# Side-chain swaps in a nanobody against the 3-isopropylmalate dehydratase small subunit

The surface this nanobody covers is a patch of β-strands and adjoining loops on the small subunit of 3-isopropylmalate dehydratase from Clostridia. Aliphatic and aromatic side chains lie there alongside an arginine, a glutamate and exposed backbone groups.

Target sequence: MVPIFRGKVWKFGDNVDTGQILPGQYLTLTDPHELAQHAMESIRPGFASLVQPGDLIVAGHNFGTGSSREHAAKALKYAGIAAVLAESIARIFFRNAFNIGMAAIPVKGISSMVTEGDWLEIDLHQGIVINLTTGRYISFAPLPSVMLAILAEGGIIPYTTKLLTQERGINV

Starting nanobody: QVQLQESGGGLVQAGGSLRLSCAASGNPISSYLMGWYRQAPGKEREFVAAINTLDSAFYADSVKGRFTISRDNAKNTVYLQMNSLKPEDTAVYYCASLKYDYWGQGTQVTVSS

In silico complex, binder last:
């Protein structure tokens, strides 16, 4: 289980949609590493080549609106993004991110306390984020234990597989 | 429901050292992100250092290399070792438990030139 994230911030504004995260022409690609090469290319040229494993996204309102497909979340995860924090996150994007083992966390006030290049630390268990560059911090509602367990297993499929093998033969 | 009490401040010559202590009562500090902040007269409170539940530390640029944060979970105490002190380090130093937004009352550090 990895309940604590620490990374450098890539900052975006409001209304970053799935087409901006991954342009629609790439939706036919099946290799997640190919998807990652095109992450954010329409609004942040060079993003995929500059992201380091463990980097974080901070964004404004309505992050991840648009398509219900998981390609956008996959592109960010395989580019090396450990978590997305935003003022608000589209419900489908939130679910898609957790399903593939990437945290997507709504944190009211996050945009105003972060500048691109700042270092953040996020403790999902306690529900706190600190800007290590400035010392500012915000609390958020801790994730339910089931969501933390899904992240710890690397997504919904490994989580449900583990859960089913632990049950005493209950037929579904 | 954590009470924090700082100690170890005082007057020191530039170039000197002090060790601040932050004794906690109530819940164990091993479960919390703990931090040191400082406030000089007429200035806003500023970040100094933090230590997470995995004992990984982070420092403000102005103190990096000179200050060390640590904790002793058995004594429920956080420390700030301050070396190579400068007059600019003069401030009231506060210990904080960030989960609950609890702060100690502070300890004065004065560095004379």
């Amino acid at each position: 289980m990895v309940p604590i994230f620490r990374g450098k911030v890539w900052k975006f504004g409001d209304n970053v949609d799935t087409g901006q995260i991954l342009p629609g022409q790439y939706l036919t690609l099946t290799d997640p590493h190919e998807l990652a090469q095109h992450a954010m290319e329409s609004i942040r040229p060079g993003f995929a080549s500059l992201v380091q494993p463990g980097d974080l996204i901070v964004a404004g309102h309505n992050f991840g609106t648009g398509s219900s497909r998981e390609h956008a979340a996959k592109a960010l995860k395989y580019a090396g993004i450990a978590a997305v924090l935003a003022e608000s996150i589209a419900r489908i994007f939130f679910r898609n991110a957790f399903n593939i083992g990437m945290a997507a966390i709504p944190v009211k006030g996050i945009s105003s306390m972060v500048t691109e290049g700042d270092w953040l630390e996020i403790d999902l268990h306690q529900g706190i984020v600190i800007n290590l560059t400035t010392g500012r911090y915000i609390s958020f509602a801790p994730l339910p234990s089931v969501m933390l367990a899904i992240l710890a297993e690397g997504g919904i499929i490994p989580y449900t597989t583990k859960l089913l093998t632990q049950e005493r033969g209950i037929n579904v | 429901q954590v009470q924090l009490q700082e100690s170890g401040g005082g007057l020191v010559q530039a170039g000197g050292s002090l060790r601040l202590s932050c004794a906690a009562s109530g819940n164990p500090i091993s479960s919390y992100l703990m931090g040191w902040y400082r406030q000089a007269p007429g200035k806003e409170r500023e970040f100094v250092a933090a230590i997470n539940t995995l004992d990984s530390a982070f420092y403000a640029d102005s103190v990096k290399g000179r200050f060390t944060i640590s904790r002793d979970n058995a004594k429920n105490t956080v420390y700030l070792q301050m070396n190579s002190l400068k007059p600019e380090d003069t401030a009231v130093y506060y210990c904080a438990s960030l989960k609950y937004d609890y702060w100690g009352q502070g300890t004065q550090v004065t560095v004379s030139s």

All structures and outcomes described here are computed predictions, and none comes from an experiment. Residues are numbered sequentially along each chain, not by an antibody scheme.

Initially, binder L33 and L98 rest on target I130, while binder F58 lies against target W119 and L132. Binder N52 and S56 hydrogen-bond to target E121 and R6, respectively. Each trial modifies the current lead, the best design so far, and is judged against it.

## Trial 1: F58L

Variant F58L has lower predicted affinity than the current lead and is set aside. In CDR2, the phenylalanine covers target W119 and L132; with leucine, the binder cannot be placed reliably. Leucine is also hydrophobic, so the ring's size and flat face may be what matters.

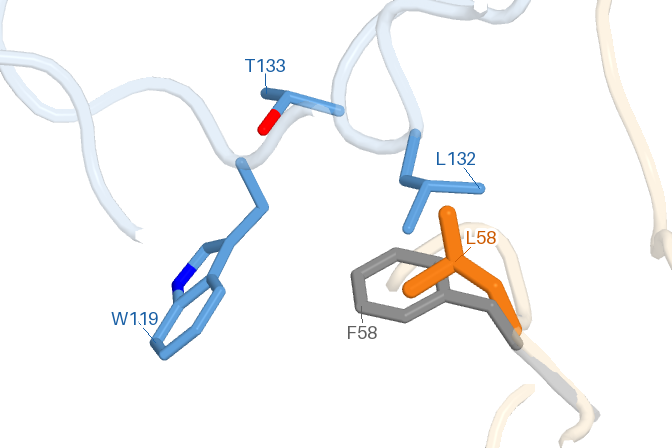
F58L overlaid on the earlier pose, with the old side chain gray, the new one orange, and target W119, L132 and T133 blue. In every panel, a dashed line is a polar contact in that particular model; the text goes by what most predictions agree on, which may be fewer bonds.

## Trial 2: L33W/A50Y

Binding is evaluated for L33W/A50Y, and the pair is predicted to hurt it. In CDR1, tryptophan extends the leucine's contact with target I130 to E121, I128 and D123, hydrogen-bonding to the last. In CDR2, where alanine only grazes target I130, tyrosine meets I130 and L132 and hydrogen-bonds to E121.

However, binder N52 stops packing against target E121, and binder L98 leaves target I130. The two large rings may crowd out their neighbours, and neither is kept.

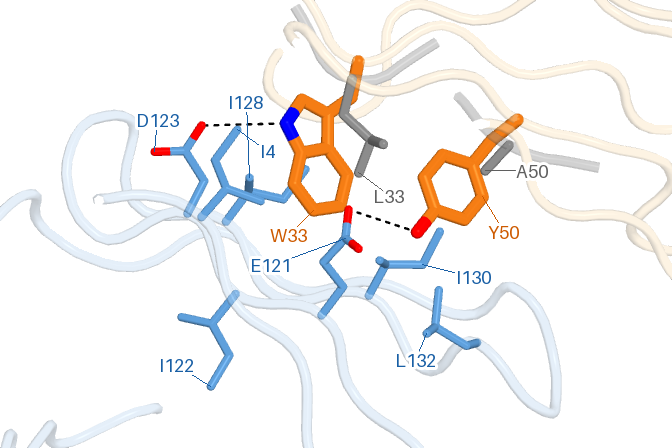
L33W/A50Y with target I4, E121, I122, D123, I128, I130 and L132.

## Trial 3: L33F

Our model suggests that L33F hinders recognition of the target, so leucine stays. The ring retains target I130 and adds E121, D123 and I128. A nonpolar group pressed against two carboxylates may displace their water without offering hydrogen bonds in return.

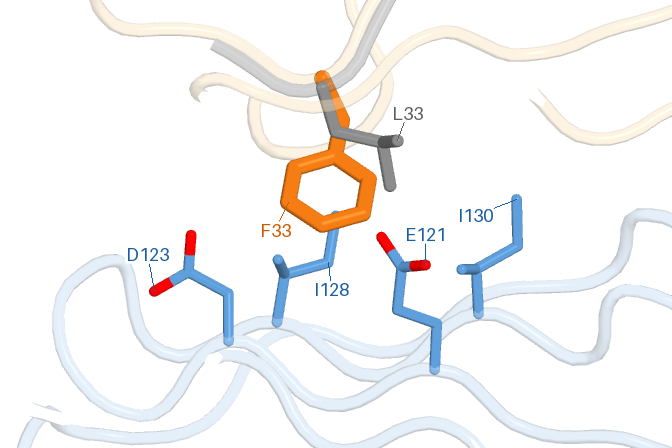
L33F with target E121, D123, I128 and I130.

## Trial 4: Y32S

If Y32S is introduced, binding is expected to improve, and this variant becomes the current lead. Tyrosine and serine at this CDR1 position both merely brush target Q126, so the contacts do not explain the gain.

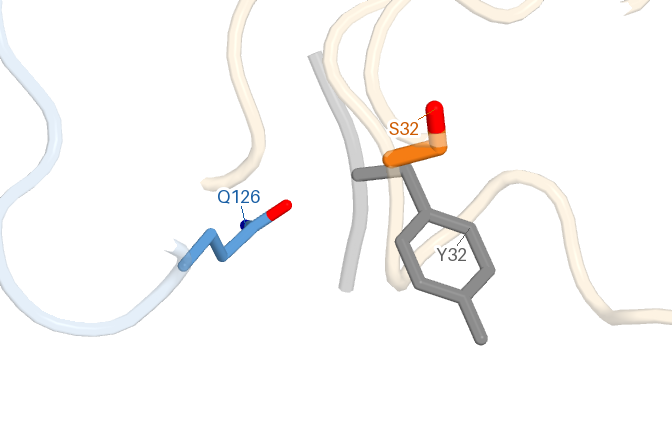
Y32S beside target Q126.

## Trial 5: N52Q

Following N52Q, predicted affinity falls sharply relative to the current lead, and the swap is rejected. The CDR2 asparagine packs against target E121 and hydrogen-bonds to it, whereas the variant has no dependable binding mode. Glutamine offers the same amide one methylene farther out, which suggests that reach matters here.

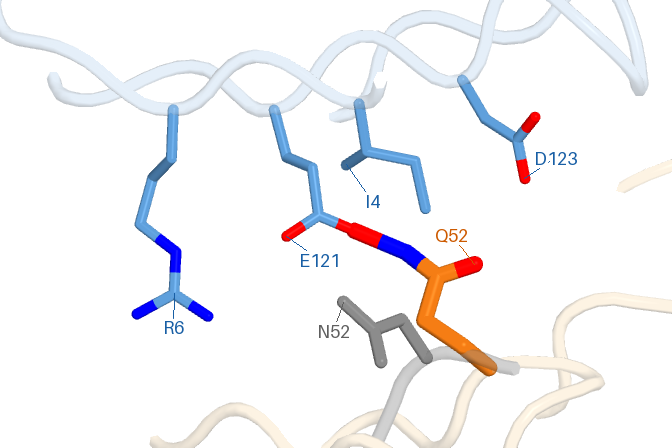
N52Q with target I4, R6, E121 and D123.

## Trial 6: L98R

Set against the current lead, the L98R variant is modelled as a much weaker binder and is dropped. The CDR3 leucine sits on target I130 and Y137, but with arginine the complex becomes uncertain. A long, charged side chain probably suits this hydrophobic patch poorly.

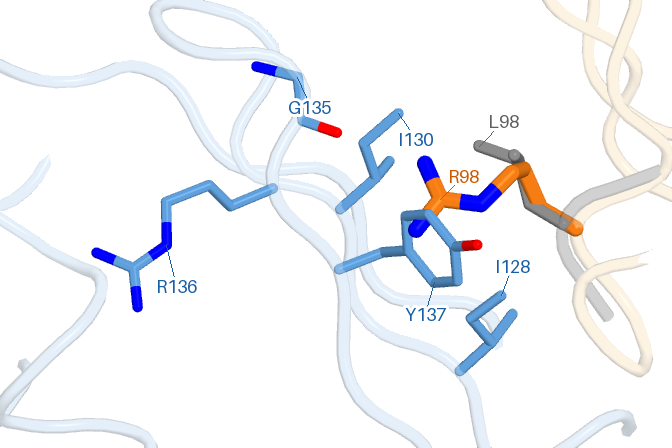
L98R overlaid on the earlier pose, with target I128, I130, G135, R136 and Y137.

## Trial 7: L33F

Variant L33F, now made with Y32S in place, again has lower predicted affinity and is not retained. The ring reaches beyond the leucine's partner, target I130, to E121 and I128. The same result in two backgrounds suggests that aromatic bulk fits badly beside target E121.

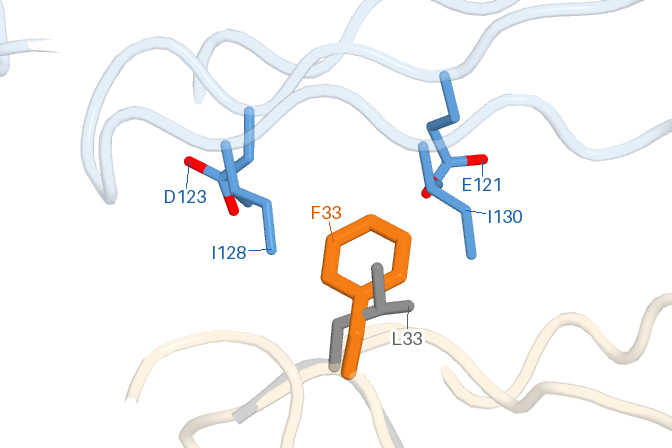
L33F among target E121, D123, I128 and I130.

## Trial 8: F58Y/L98Y

Evaluated together, the swaps F58Y/L98Y hurt computed binding, and the current lead stands. Binder F58 touches target R6, W119 and L132 in this lead, and tyrosine does the same. Binder Y98 likewise keeps the leucine's partners, target I130 and Y137, while binder L33 gains a contact with target D123. These contacts do not account for the decline, and neither swap can be singled out.

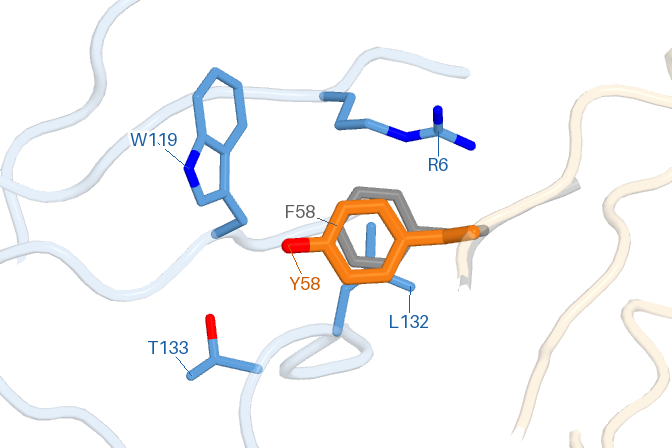
F58Y with target R6, W119, L132 and T133.

## Trial 9: F58V

The model suggests that F58V severely hinders recognition, so phenylalanine remains. Its packing on target R6, W119 and L132 gives way to an unreliable placement of the binder. Short, branched valine presumably cannot span the surface that the ring covers.

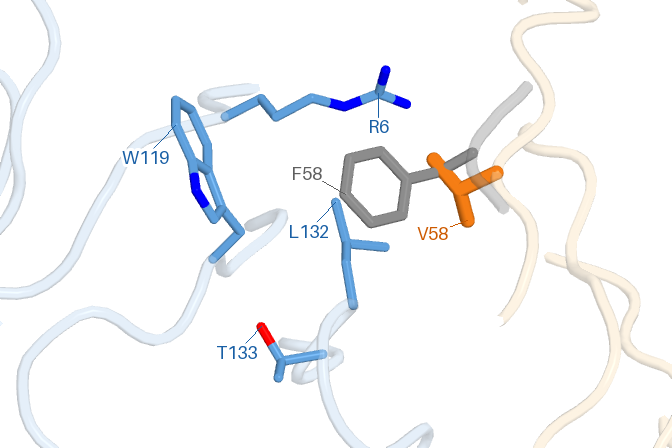
F58V with target R6, W119, L132 and T133.

## Trial 10: A57P/Y100I

If A57P/Y100I is introduced, the predicted verdict is improvement, and both swaps join Y32S in the current lead. In CDR2, proline preserves the alanine's backbone hydrogen bond to target R6. In CDR3, neither tyrosine nor isoleucine at position 100 touches the target consistently.

The binder nevertheless shifts. Its L33 gains target E121 and L132, and its framework Y37 gains a hydrogen bond to the backbone of target L132. In exchange, binder F47 leaves target G135, while target Y137 loses its packing with binder L98 and its hydrogen bond with binder D101. Proline may stiffen CDR2, or isoleucine may reshape CDR3; this trial cannot separate the two.

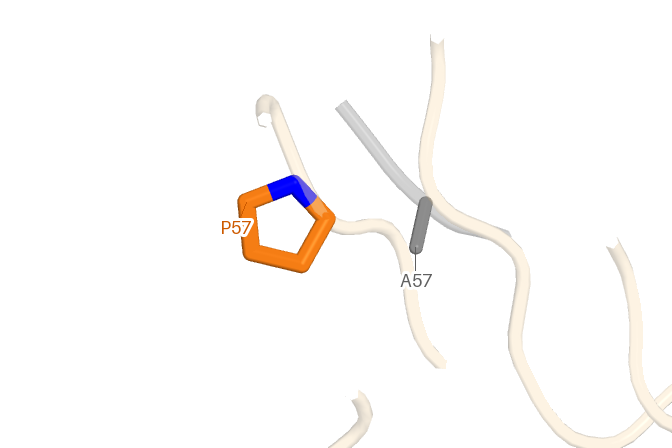
A57P, with no target residue near enough to be drawn.

## Trial 11: F58P/L98N

Computed affinity decreases steeply after F58P/L98N, and the pair is discarded. In the current lead, F58 covers target R6, W119 and L132, and binder L98 meets target I130 and G135. The variant yields no trustworthy complex, plausibly because it gives up the aromatic ring and makes another hydrophobic contact polar.

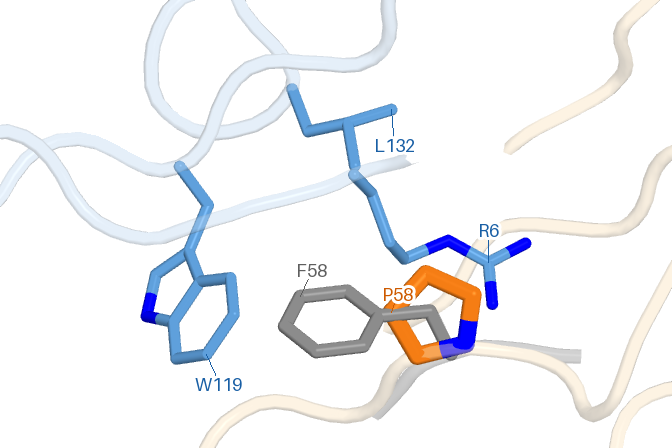
F58P overlaid on the earlier pose, with target R6, W119 and L132.

## Trial 12: S56D/F58L

The S56D/F58L variant is predicted to be a far weaker binder than the current lead and is not pursued. In CDR2, S56 hydrogen-bonds to target R6 through both backbone and side chain, while binder F58 rests on target R6, W119 and L132. Aspartate could in principle pair with arginine, but the variant's position is too uncertain to show this. Since F58L is unfavorable alone in an earlier background, the aspartate's share is unknown.

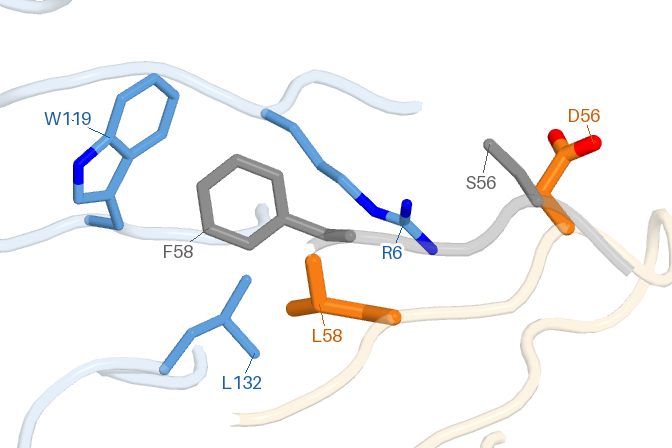
S56D/F58L with target R6, W119 and L132.

## Trial 13: L54I

Variant L54I has a predicted affinity similar to that of the current lead, which stays unchanged. The CDR2 leucine packs against target I4, whereas isoleucine only skims it. Close packing here seems to contribute little.

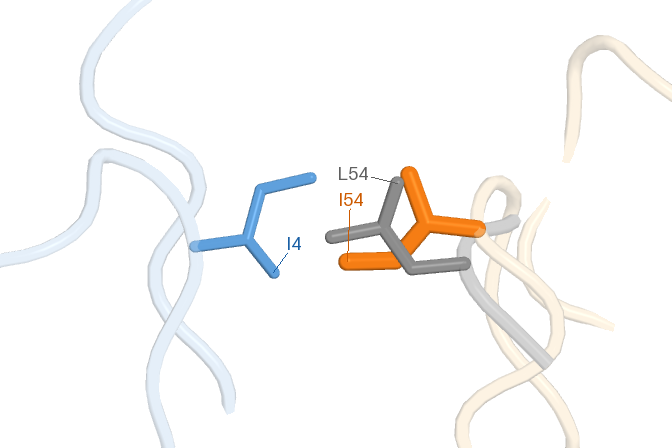
L54I beside target I4.

## Trial 14: F58V/D101M

When F58V/D101M is evaluated, modelled binding suffers greatly, and neither swap is kept. Beforehand, binder F58 contacts target R6, W119 and L132, and D101 in CDR3 leans on target Y137; afterwards, no convincing arrangement emerges. F58V alone already gives a large predicted loss, so little can be learned about methionine.

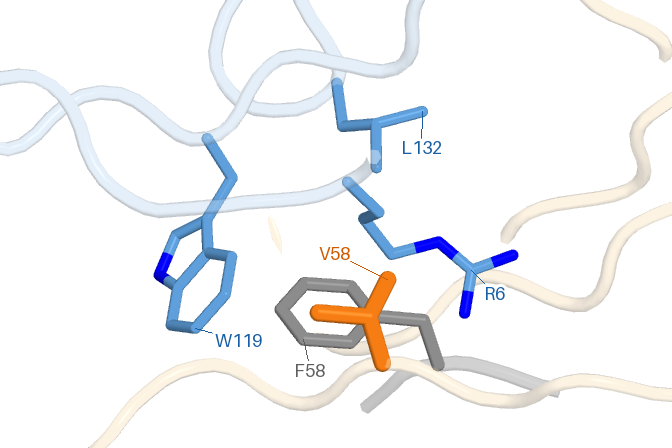
F58V with target R6, W119 and L132.

## Trial 15: L33T

Our model suggests that L33T enhances recognition, and the swap enters the current lead. Leucine presses against target E121, I130 and L132. Threonine keeps the I130 contact and hydrogen-bonds to E121, although binder N52 no longer packs against that glutamate. The smaller residue appears to match this mixed surface, offering a hydroxyl to the carboxylate and a methyl group to the isoleucine.

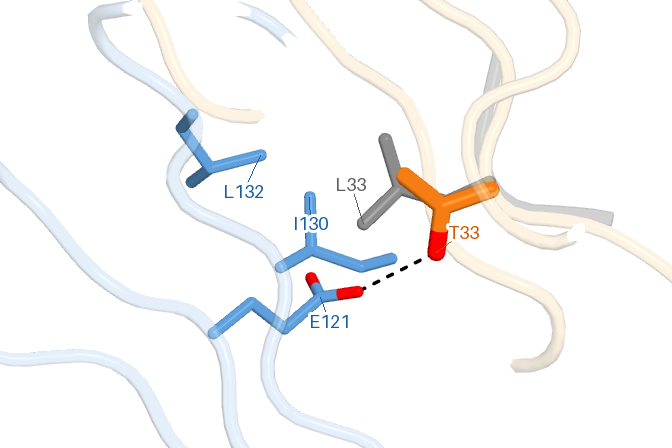
L33T with target E121, I130 and L132.

## Trial 16: P57S

If P57S is introduced, essentially no change in binding is expected, and proline is retained. Its backbone hydrogen bond to target R6 dwindles to a glancing contact with serine. Neither that bond nor the rigid ring therefore seems essential in this background.

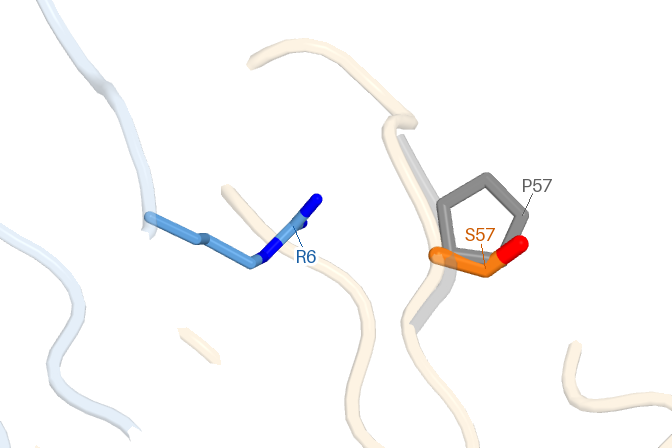
P57S beside target R6.

## The resulting design: Y32S/L33T/A57P/Y100I

The best design overall carries these four swaps. It is predicted to bind far better than the starting nanobody, and its interface is modelled with confidence.

Final sequence: QVQLQESGGGLVQAGGSLRLSCAASGNPISSSTMGWYRQAPGKEREFVAAINTLDSPFYADSVKGRFTISRDNAKNTVYLQMNSLKPEDTAVYYCASLKIDYWGQGTQVTVSS

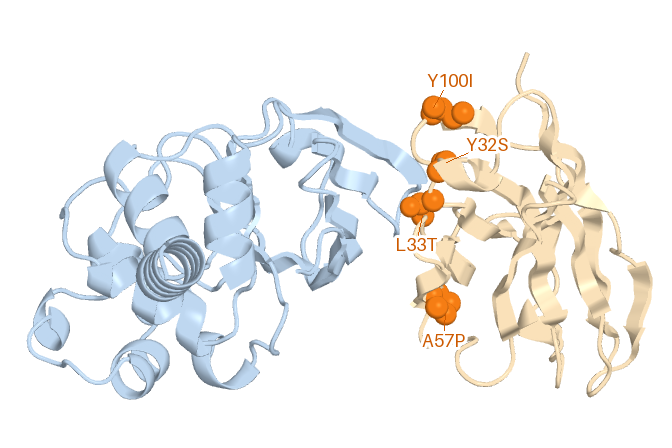
The whole final complex, with the target pale blue, the binder pale orange, and side chains that differ from the start as orange spheres.

## What this target wants from a binder

The predictions favor phenylalanine at binder position 58, against target R6, W119 and L132, and leucine at binder position 98, against target I130 and G135. At binder position 33 they favor threonine, small and polar enough to serve both target E121 and I130. Asparagine is preferred to glutamine at binder position 52, although it is not among the final contacts.

Around these positions, binder S56 and P57 hydrogen-bond to target R6, and binder K99 to target Q126. Framework Y37 and R45 bond to the backbone of target L132 and T134, respectively. Binder positions 54 and 57 tolerate the alternatives tried, while Y32S and the A57P/Y100I pair are favored for reasons the contacts leave open.

The predictions argue against removing the ring at binder position 58, placing arginine at 98, lengthening the amide at 52, or adding aromatic bulk at 33. On this surface they favor a side chain of matching size and polarity over one that simply touches more of the target.